# Recognizing a Charged and Aromatic Surface on a Cichlid Chemokine-like Protein

A site that mixes arginine and lysine with phenylalanine and leucine makes competing demands. A binder must replace the water around the charged groups with suitable polar partners while fitting closely against the hydrocarbon beside them. The target here, a chemokine interleukin-8-like domain-containing protein from Cichlidae, poses this problem to an antibody Fv.

Target sequence: MKTLSLTVGLLLVLFTAVNSPDFCCFHFFDKRIPKANIVSIVKTHRQCSTPAFVIKTPRRLLCVKQTAEWAKEQFVNQKR

Starting design: VH: QVQLQESGPGLVKPSETLSLTCTVSGFSVADFEWHWVRQAPGKGLEWLGVITILKKTYYNTPFTSRLTISVDTSKNQFSLKLSSVTAADTAVYYCARELNDNLDHWGQGTLVTVSS VL: EIVLTQSPDFQSVTPKEKVTITCRASQSVDDSLHWYQQKPDQSPKLLIKHASELESGIPSRFSGSGSGTDFTLTINSLEAEDAATYYCQQSYGLLDTFGQGTKLEIK

In silico complex, binder last:
């Protein structure tokens, strides 16, 4: 029971730390983004004053309100 | 209110490196994407490049070997270095903020002259 | 590279006239096209974003239209202060580009 349990725990900690988003949105993109241009969608931290999606396109990070129905659908449907 | 101010030498000798800094006030430089755009005397706007929130850079094709854009979060600044300059690099240089996908704030511009 | 071609390069105009400037993209940019105004010795200023959306604080005599490859900036009743150079810019590709500019002068 040597290194296997420790190694798995260390990898999980590193993975979660690297994947956490780290900013709040204050200005919002109000156009629909085609699914083909969406690399990933994450939610902003729940302590941010306005709930938002951060949507990564090939070059840009765009803030979109979580009230946008098209963005909610894309968030739920994203496969990674 | 976002304010951008370019600074750096107004005169650079040929073959040397042009170095400019844009000082940002009103917002954190870490929260936006930042562009450099230049304008040769009597000419139009020429897009140089951008640094993204993730610190990735995209450069206009003619400049990929000479241009470096970087961010200094501790000073709330971003900068431009253009190596091996010639007289063709004489221009007014602008820094600009991208909000979402358009350039909504611009600095006042600084003239850089490349001359012996 | 997405090339933006503006027309005309230069136009001498009379106050109160309607002015139209066009921007043609070498490939579709959807509505990711923006218009900037640059007055002499000043920095560019954002006028229109996403082809037709008026930026806050810009007079309503300015409007934009188009999508895909053909875009138009319109000044419905030109004011003397509108003498400037106008640029279109696309944000669709990985690399941004500007049109070559359209200079408006007052007659």

All structures and changes in binding described here are computed, and none is measured. Each trial is compared with the parent, the best design so far. Antibody residues are labelled heavy or light and numbered sequentially along each chain.

## Trial 1: light Asp96Glu

The light Asp96Glu variant is predicted to underperform the parent. The mutation lengthens a CDR-L3 side chain while keeping its charge. Neither design can be placed reliably on the target, so contacts cannot explain the decline.

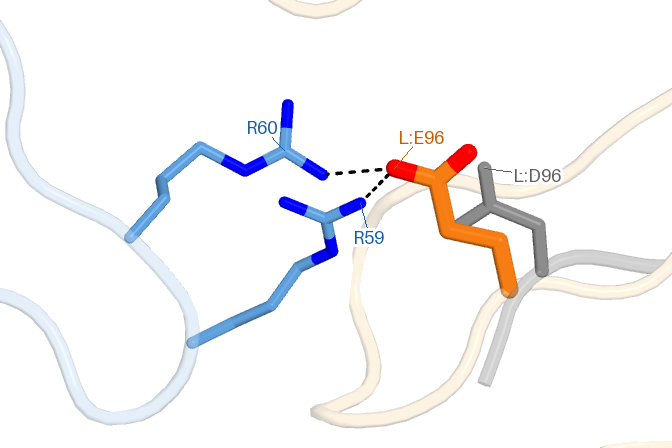
Light Asp96Glu is shown with target Arg59 and Arg60, the old side chain in gray, the new in orange and target residues in blue. The close-ups each come from a single predicted structure, whose polar contacts are dashed; only those that persist from model to model count as bonds in the text.

## Trial 2: heavy Tyr58Phe + Asn100Asp

If heavy Tyr58Phe + Asn100Asp is introduced, the computed verdict is impaired binding. CDR-H2 loses a hydroxyl and CDR-H3 gains a negative charge. The binding geometry remains uncertain, and neither mutation can be blamed alone.

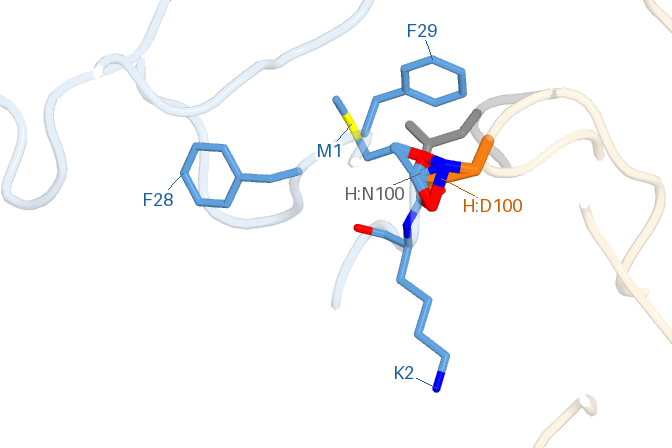
Heavy Asn100Asp is shown with target Met1, Lys2, Phe28 and Phe29, with the old binder laid onto the new pose.

## Trial 3: heavy Asp31Met + Asp101Thr

The heavy Asp31Met + Asp101Thr variant is expected to bind far more tightly than the parent. A well-defined complex emerges, with heavy Met31 against target Phe23, Cys24 and Phe26, and heavy Thr101 against target Arg60. Removing the carboxylates may lower the cost of shedding water, though the individual contributions are unknown. Both mutations are carried forward.

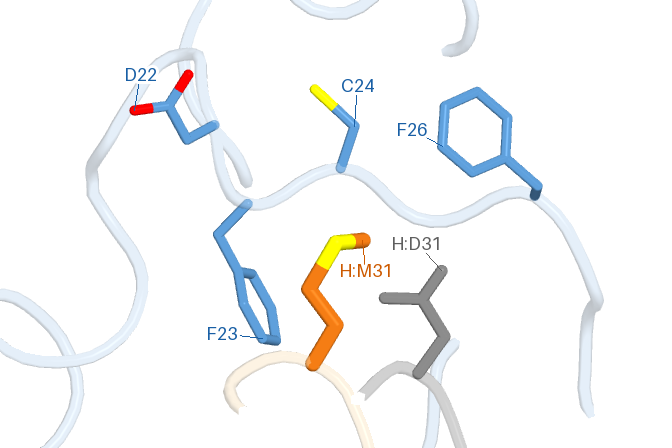
Heavy Asp31Met is shown with target Asp22, Phe23, Cys24 and Phe26.

## Trial 4: heavy Asn100Ser + light Ser91Glu

In predicted binding, heavy Asn100Ser + light Ser91Glu falls short of the parent. Heavy Asn100 hydrogen-bonds to the backbone of target Phe28 and rests on target Phe29, whereas the shorter serine only grazes them. Light Glu91 trades a backbone hydrogen bond to target Arg60 for packing and a salt bridge. These and other new contacts apparently fail to repay the losses.

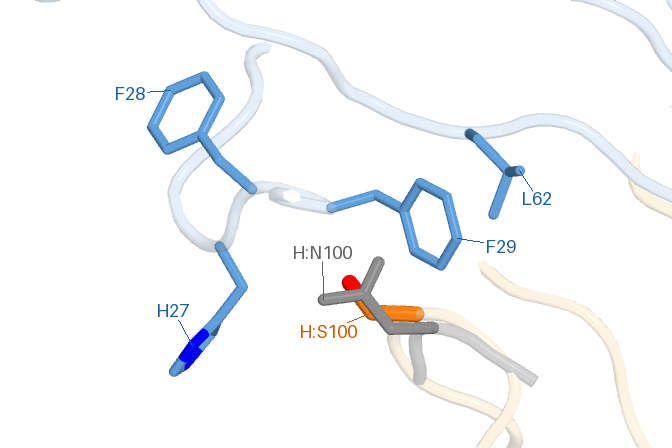
Heavy Asn100Ser is shown with target His27, Phe28, Phe29 and Leu62.

## Trial 5: heavy Tyr58Gln + Glu98Trp

If heavy Tyr58Gln + Glu98Trp is introduced, modelled binding suffers severely. In the parent, heavy Tyr58 hydrogen-bonds to the backbone of target Pro58 and lies against target Arg59, while heavy Glu98 forms salt bridges with target Arg59 and Arg60. Glutamine lacks the ring and tryptophan the charge, and the variant has no dependable placement.

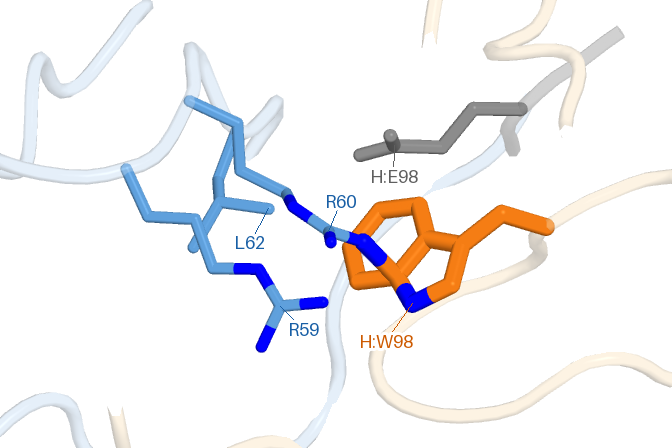
Heavy Glu98Trp is shown with target Arg59, Arg60 and Leu62.

## Trial 6: heavy Phe27Met + Tyr58Lys

The heavy Phe27Met + Tyr58Lys variant is predicted to bind much less tightly than the parent, and its orientation is uncertain. Heavy Phe27 has no persistent target contact to lose. Lysine replaces the ring beside target Arg59 with a like charge, so repulsion is plausible, although methionine could also disturb CDR-H1.

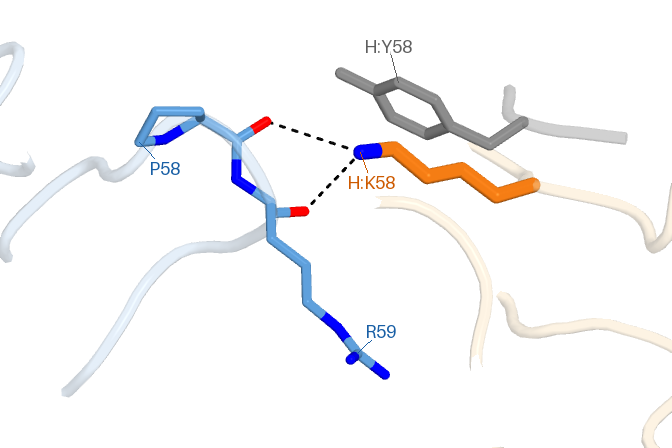
Heavy Tyr58Lys is shown with target Pro58 and Arg59.

## Trial 7: heavy Phe27His + light Ser91Leu

The computed binding of heavy Phe27His + light Ser91Leu trails the parent's by a wide margin. Heavy position 27 still makes no lasting target contact, and light Leu91 keeps the backbone hydrogen bond to target Arg60. The contacts leave this loss unexplained.

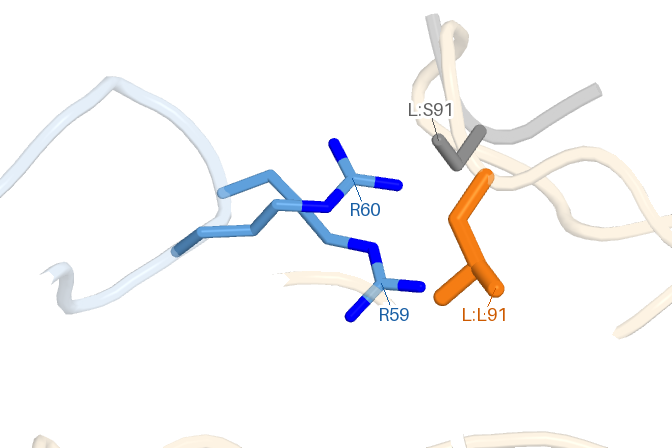
Light Ser91Leu is shown with target Arg59 and Arg60.

## Trial 8: heavy Val50Ala + light Ser91Asp

With heavy Val50Ala + light Ser91Asp, the predicted result is impairment. Heavy Val50 sits against target Arg59, which alanine scarcely reaches. Light Asp91 retains the backbone hydrogen bond to target Arg60 and adds packing, but no salt bridge. Either the lost valine contact or a poorly compensated charge could be responsible.

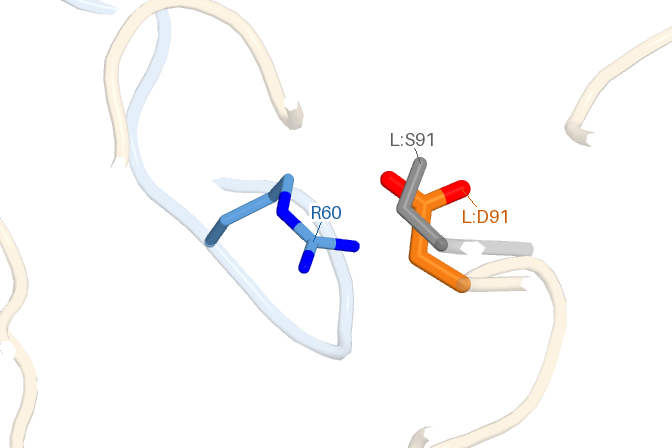
Light Ser91Asp is shown with target Arg60.

## Trial 9: heavy Met31Ser + Glu33Asp

The heavy Met31Ser + Glu33Asp variant is expected to bind more tightly than the parent. Serine gives up methionine's nonpolar contacts. Heavy Glu33 forms a salt bridge with target Arg59 and leans on target Arg60, whereas aspartate merely brushes the latter. Target Arg59 also loses contact with heavy Val50 but gains a salt bridge to light Asp96, suggesting that the shorter acid permits a better arrangement of charges. This variant becomes the parent.

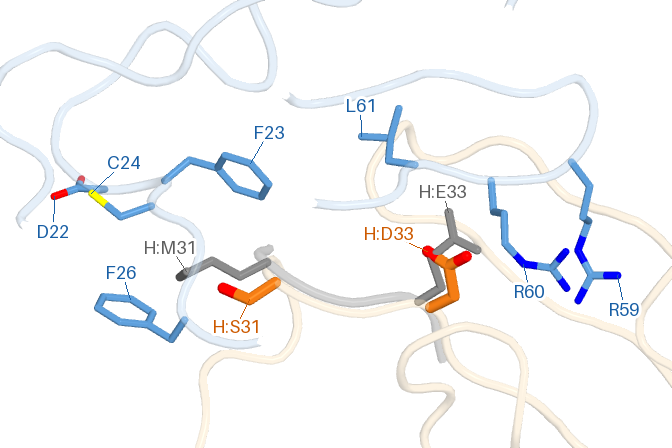
Heavy Met31Ser + Glu33Asp is shown with target Asp22, Phe23, Cys24, Phe26, Arg59, Arg60 and Leu61.

## Trial 10: heavy Asp33Glu

The heavy Asp33Glu variant greatly underperforms the parent in modelled binding. Glutamate recovers its earlier contacts, and heavy Val50 again meets target Arg59. However, that arginine loses its backbone hydrogen bond with light Leu94, and light Asp96 switches its salt bridge to target Arg60. This reversal isolates the benefit of heavy Asp33, which may lie in letting the light chain engage target Arg59.

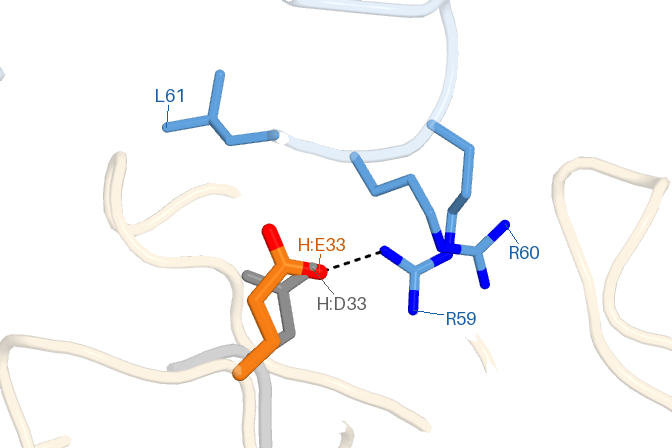
Heavy Asp33Glu is shown with target Arg59, Arg60 and Leu61.

## Trial 11: heavy Tyr58Phe

If heavy Tyr58Phe is introduced alone, predicted binding improves. The hydrogen bond to the backbone of target Pro58 disappears, but the ring stays against target Arg59, and light His50 gains contact with target Phe29. The ring, a good partner for arginine's flat cationic group, appears to matter more than the hydroxyl. The mutation is carried forward, unlike in trial 2, where it accompanies heavy Asn100Asp in a different parent.

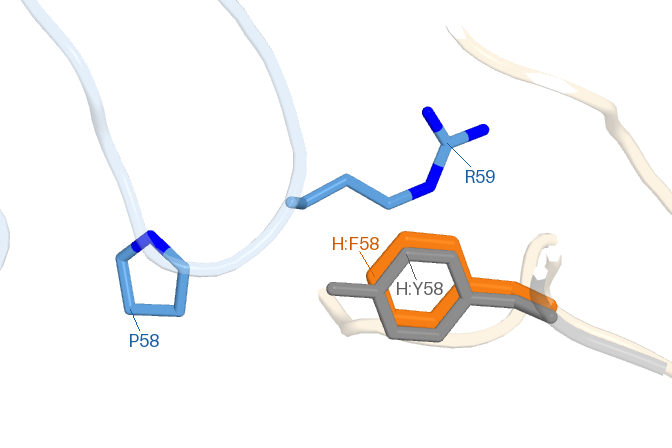
Heavy Tyr58Phe is shown with target Pro58 and Arg59.

## Trial 12: heavy Lys56Glu + Thr101Ile

The heavy Lys56Glu + Thr101Ile variant is computed to bind far less tightly than the parent. Heavy position 56 loses a glancing contact with target Pro58, and heavy position 101 shifts from target Arg60 to Phe29. Light His50 leaves that phenylalanine, while heavy Phe32 meets target His27. Isoleucine may crowd the site, but its effect cannot be separated from the charge reversal.

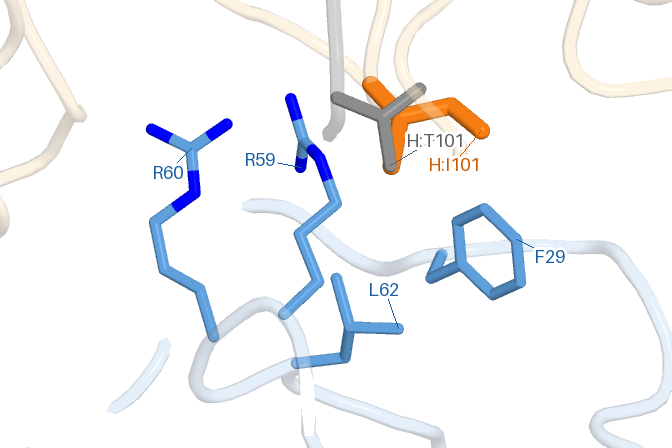
Heavy Thr101Ile is shown with target Phe29, Arg59, Arg60 and Leu62.

## Trial 13: heavy Glu98Ser

The predicted binding of heavy Glu98Ser falls far below the parent's. Short, neutral serine cannot replace the salt bridges to target Arg59 and Arg60, and the complex becomes ill-defined. This single mutation supports an anchoring role for the carboxylate, consistent with trial 5.

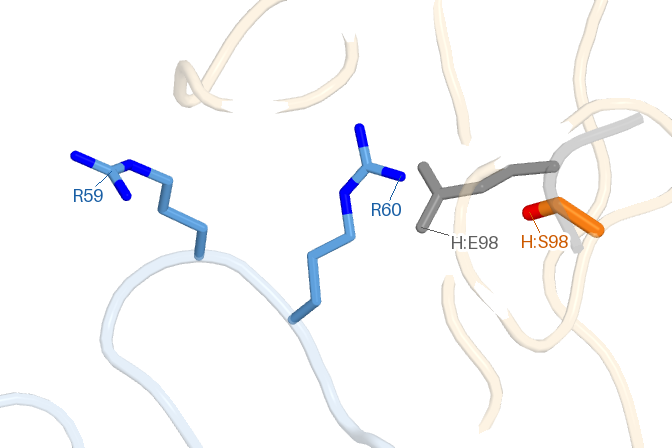
Heavy Glu98Ser is shown with target Arg59 and Arg60.

## Trial 14: heavy Phe58Asp

With heavy Phe58Asp, the expected verdict is severe impairment. The ring against target Arg59 is gone, and no reliable binding geometry remains. Opposite charge seems a poor substitute for aromatic surface here, a reading that also fits the losses in the ringless glutamine and lysine variants.

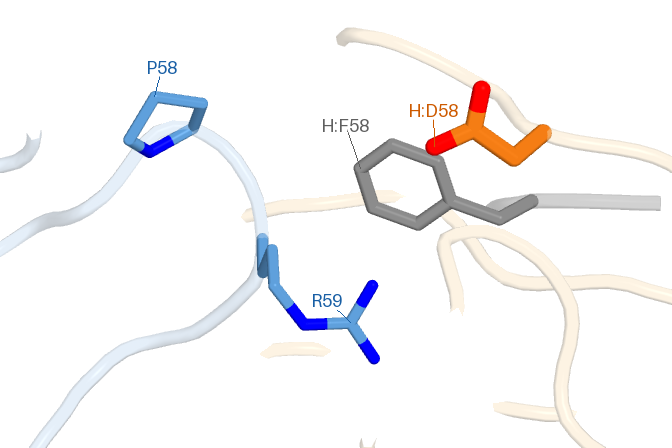
Heavy Phe58Asp is shown with target Pro58 and Arg59.

## Trial 15: heavy Asn100Leu + Thr101Glu

The heavy Asn100Leu + Thr101Glu variant is predicted to bind less tightly than the parent. Leucine covers target His27, Phe28 and Phe29 but forfeits asparagine's hydrogen bond to the target backbone. Glutamate keeps contact with target Arg60 and adds Phe29 without forming a salt bridge, while light Asp31 gains one with target Lys31. The added contacts may not offset the lost hydrogen bond or the cost of desolvating glutamate.

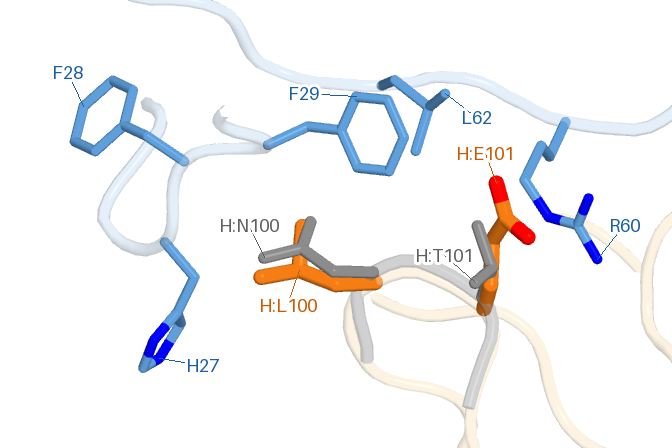
Heavy Asn100Leu + Thr101Glu is shown with target His27, Phe28, Phe29, Arg60 and Leu62.

## Heavy Asp31Ser + Glu33Asp + Tyr58Phe + Asp101Thr

The best design overall comes from trial 11. It carries these four heavy-chain mutations and is predicted to bind far better than the starting design, with a confidently modelled interface.

Final design: VH: QVQLQESGPGLVKPSETLSLTCTVSGFSVASFDWHWVRQAPGKGLEWLGVITILKKTFYNTPFTSRLTISVDTSKNQFSLKLSSVTAADTAVYYCARELNTNLDHWGQGTLVTVSS VL: EIVLTQSPDFQSVTPKEKVTITCRASQSVDDSLHWYQQKPDQSPKLLIKHASELESGIPSRFSGSGSGTDFTLTINSLEAEDAATYYCQQSYGLLDTFGQGTKLEIK

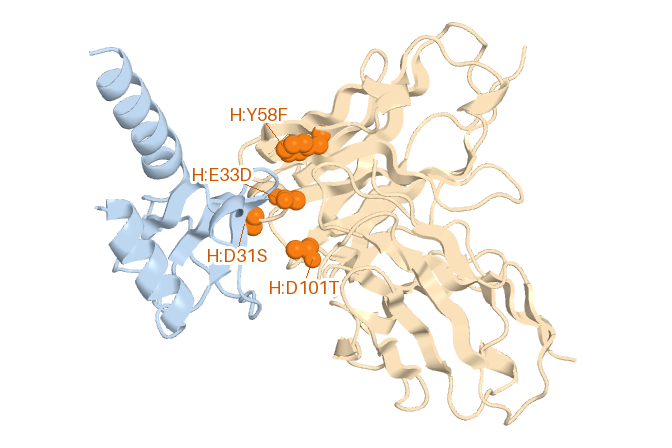
The whole final complex is shown with the target pale blue, the binder pale orange and side chains that differ from the start as orange spheres.

## What the target asks of a binder

The predictions favor surrounding target Arg59 and Arg60 with well-placed acids and nonpolar surface. The clearest preferences are for glutamate at heavy 98, phenylalanine at heavy 58 and the shorter aspartate at heavy 33. In the final model, heavy Asp33 joins heavy Glu98 and light Asp96 in salt bridges to target Arg59. Heavy Val50 and Thr101 flank the arginines, while light Ser91 and Leu94 hold them through backbone hydrogen bonds.

Beside this center, the models favor asparagine at heavy 100, whose amide reaches the backbone of target Phe28, and small, neutral side chains at heavy 101 and light 91, although this evidence comes from paired mutations. Heavy Ile53 and Leu54 cover target Leu61 but remain untested.

The predictions discourage removing the acid at heavy 98, lengthening the one at heavy 33 or replacing the ring at heavy 58. Variants that add an acid also consistently fare worse, so even against this basic site, the placement of negative charge appears to matter more than its amount.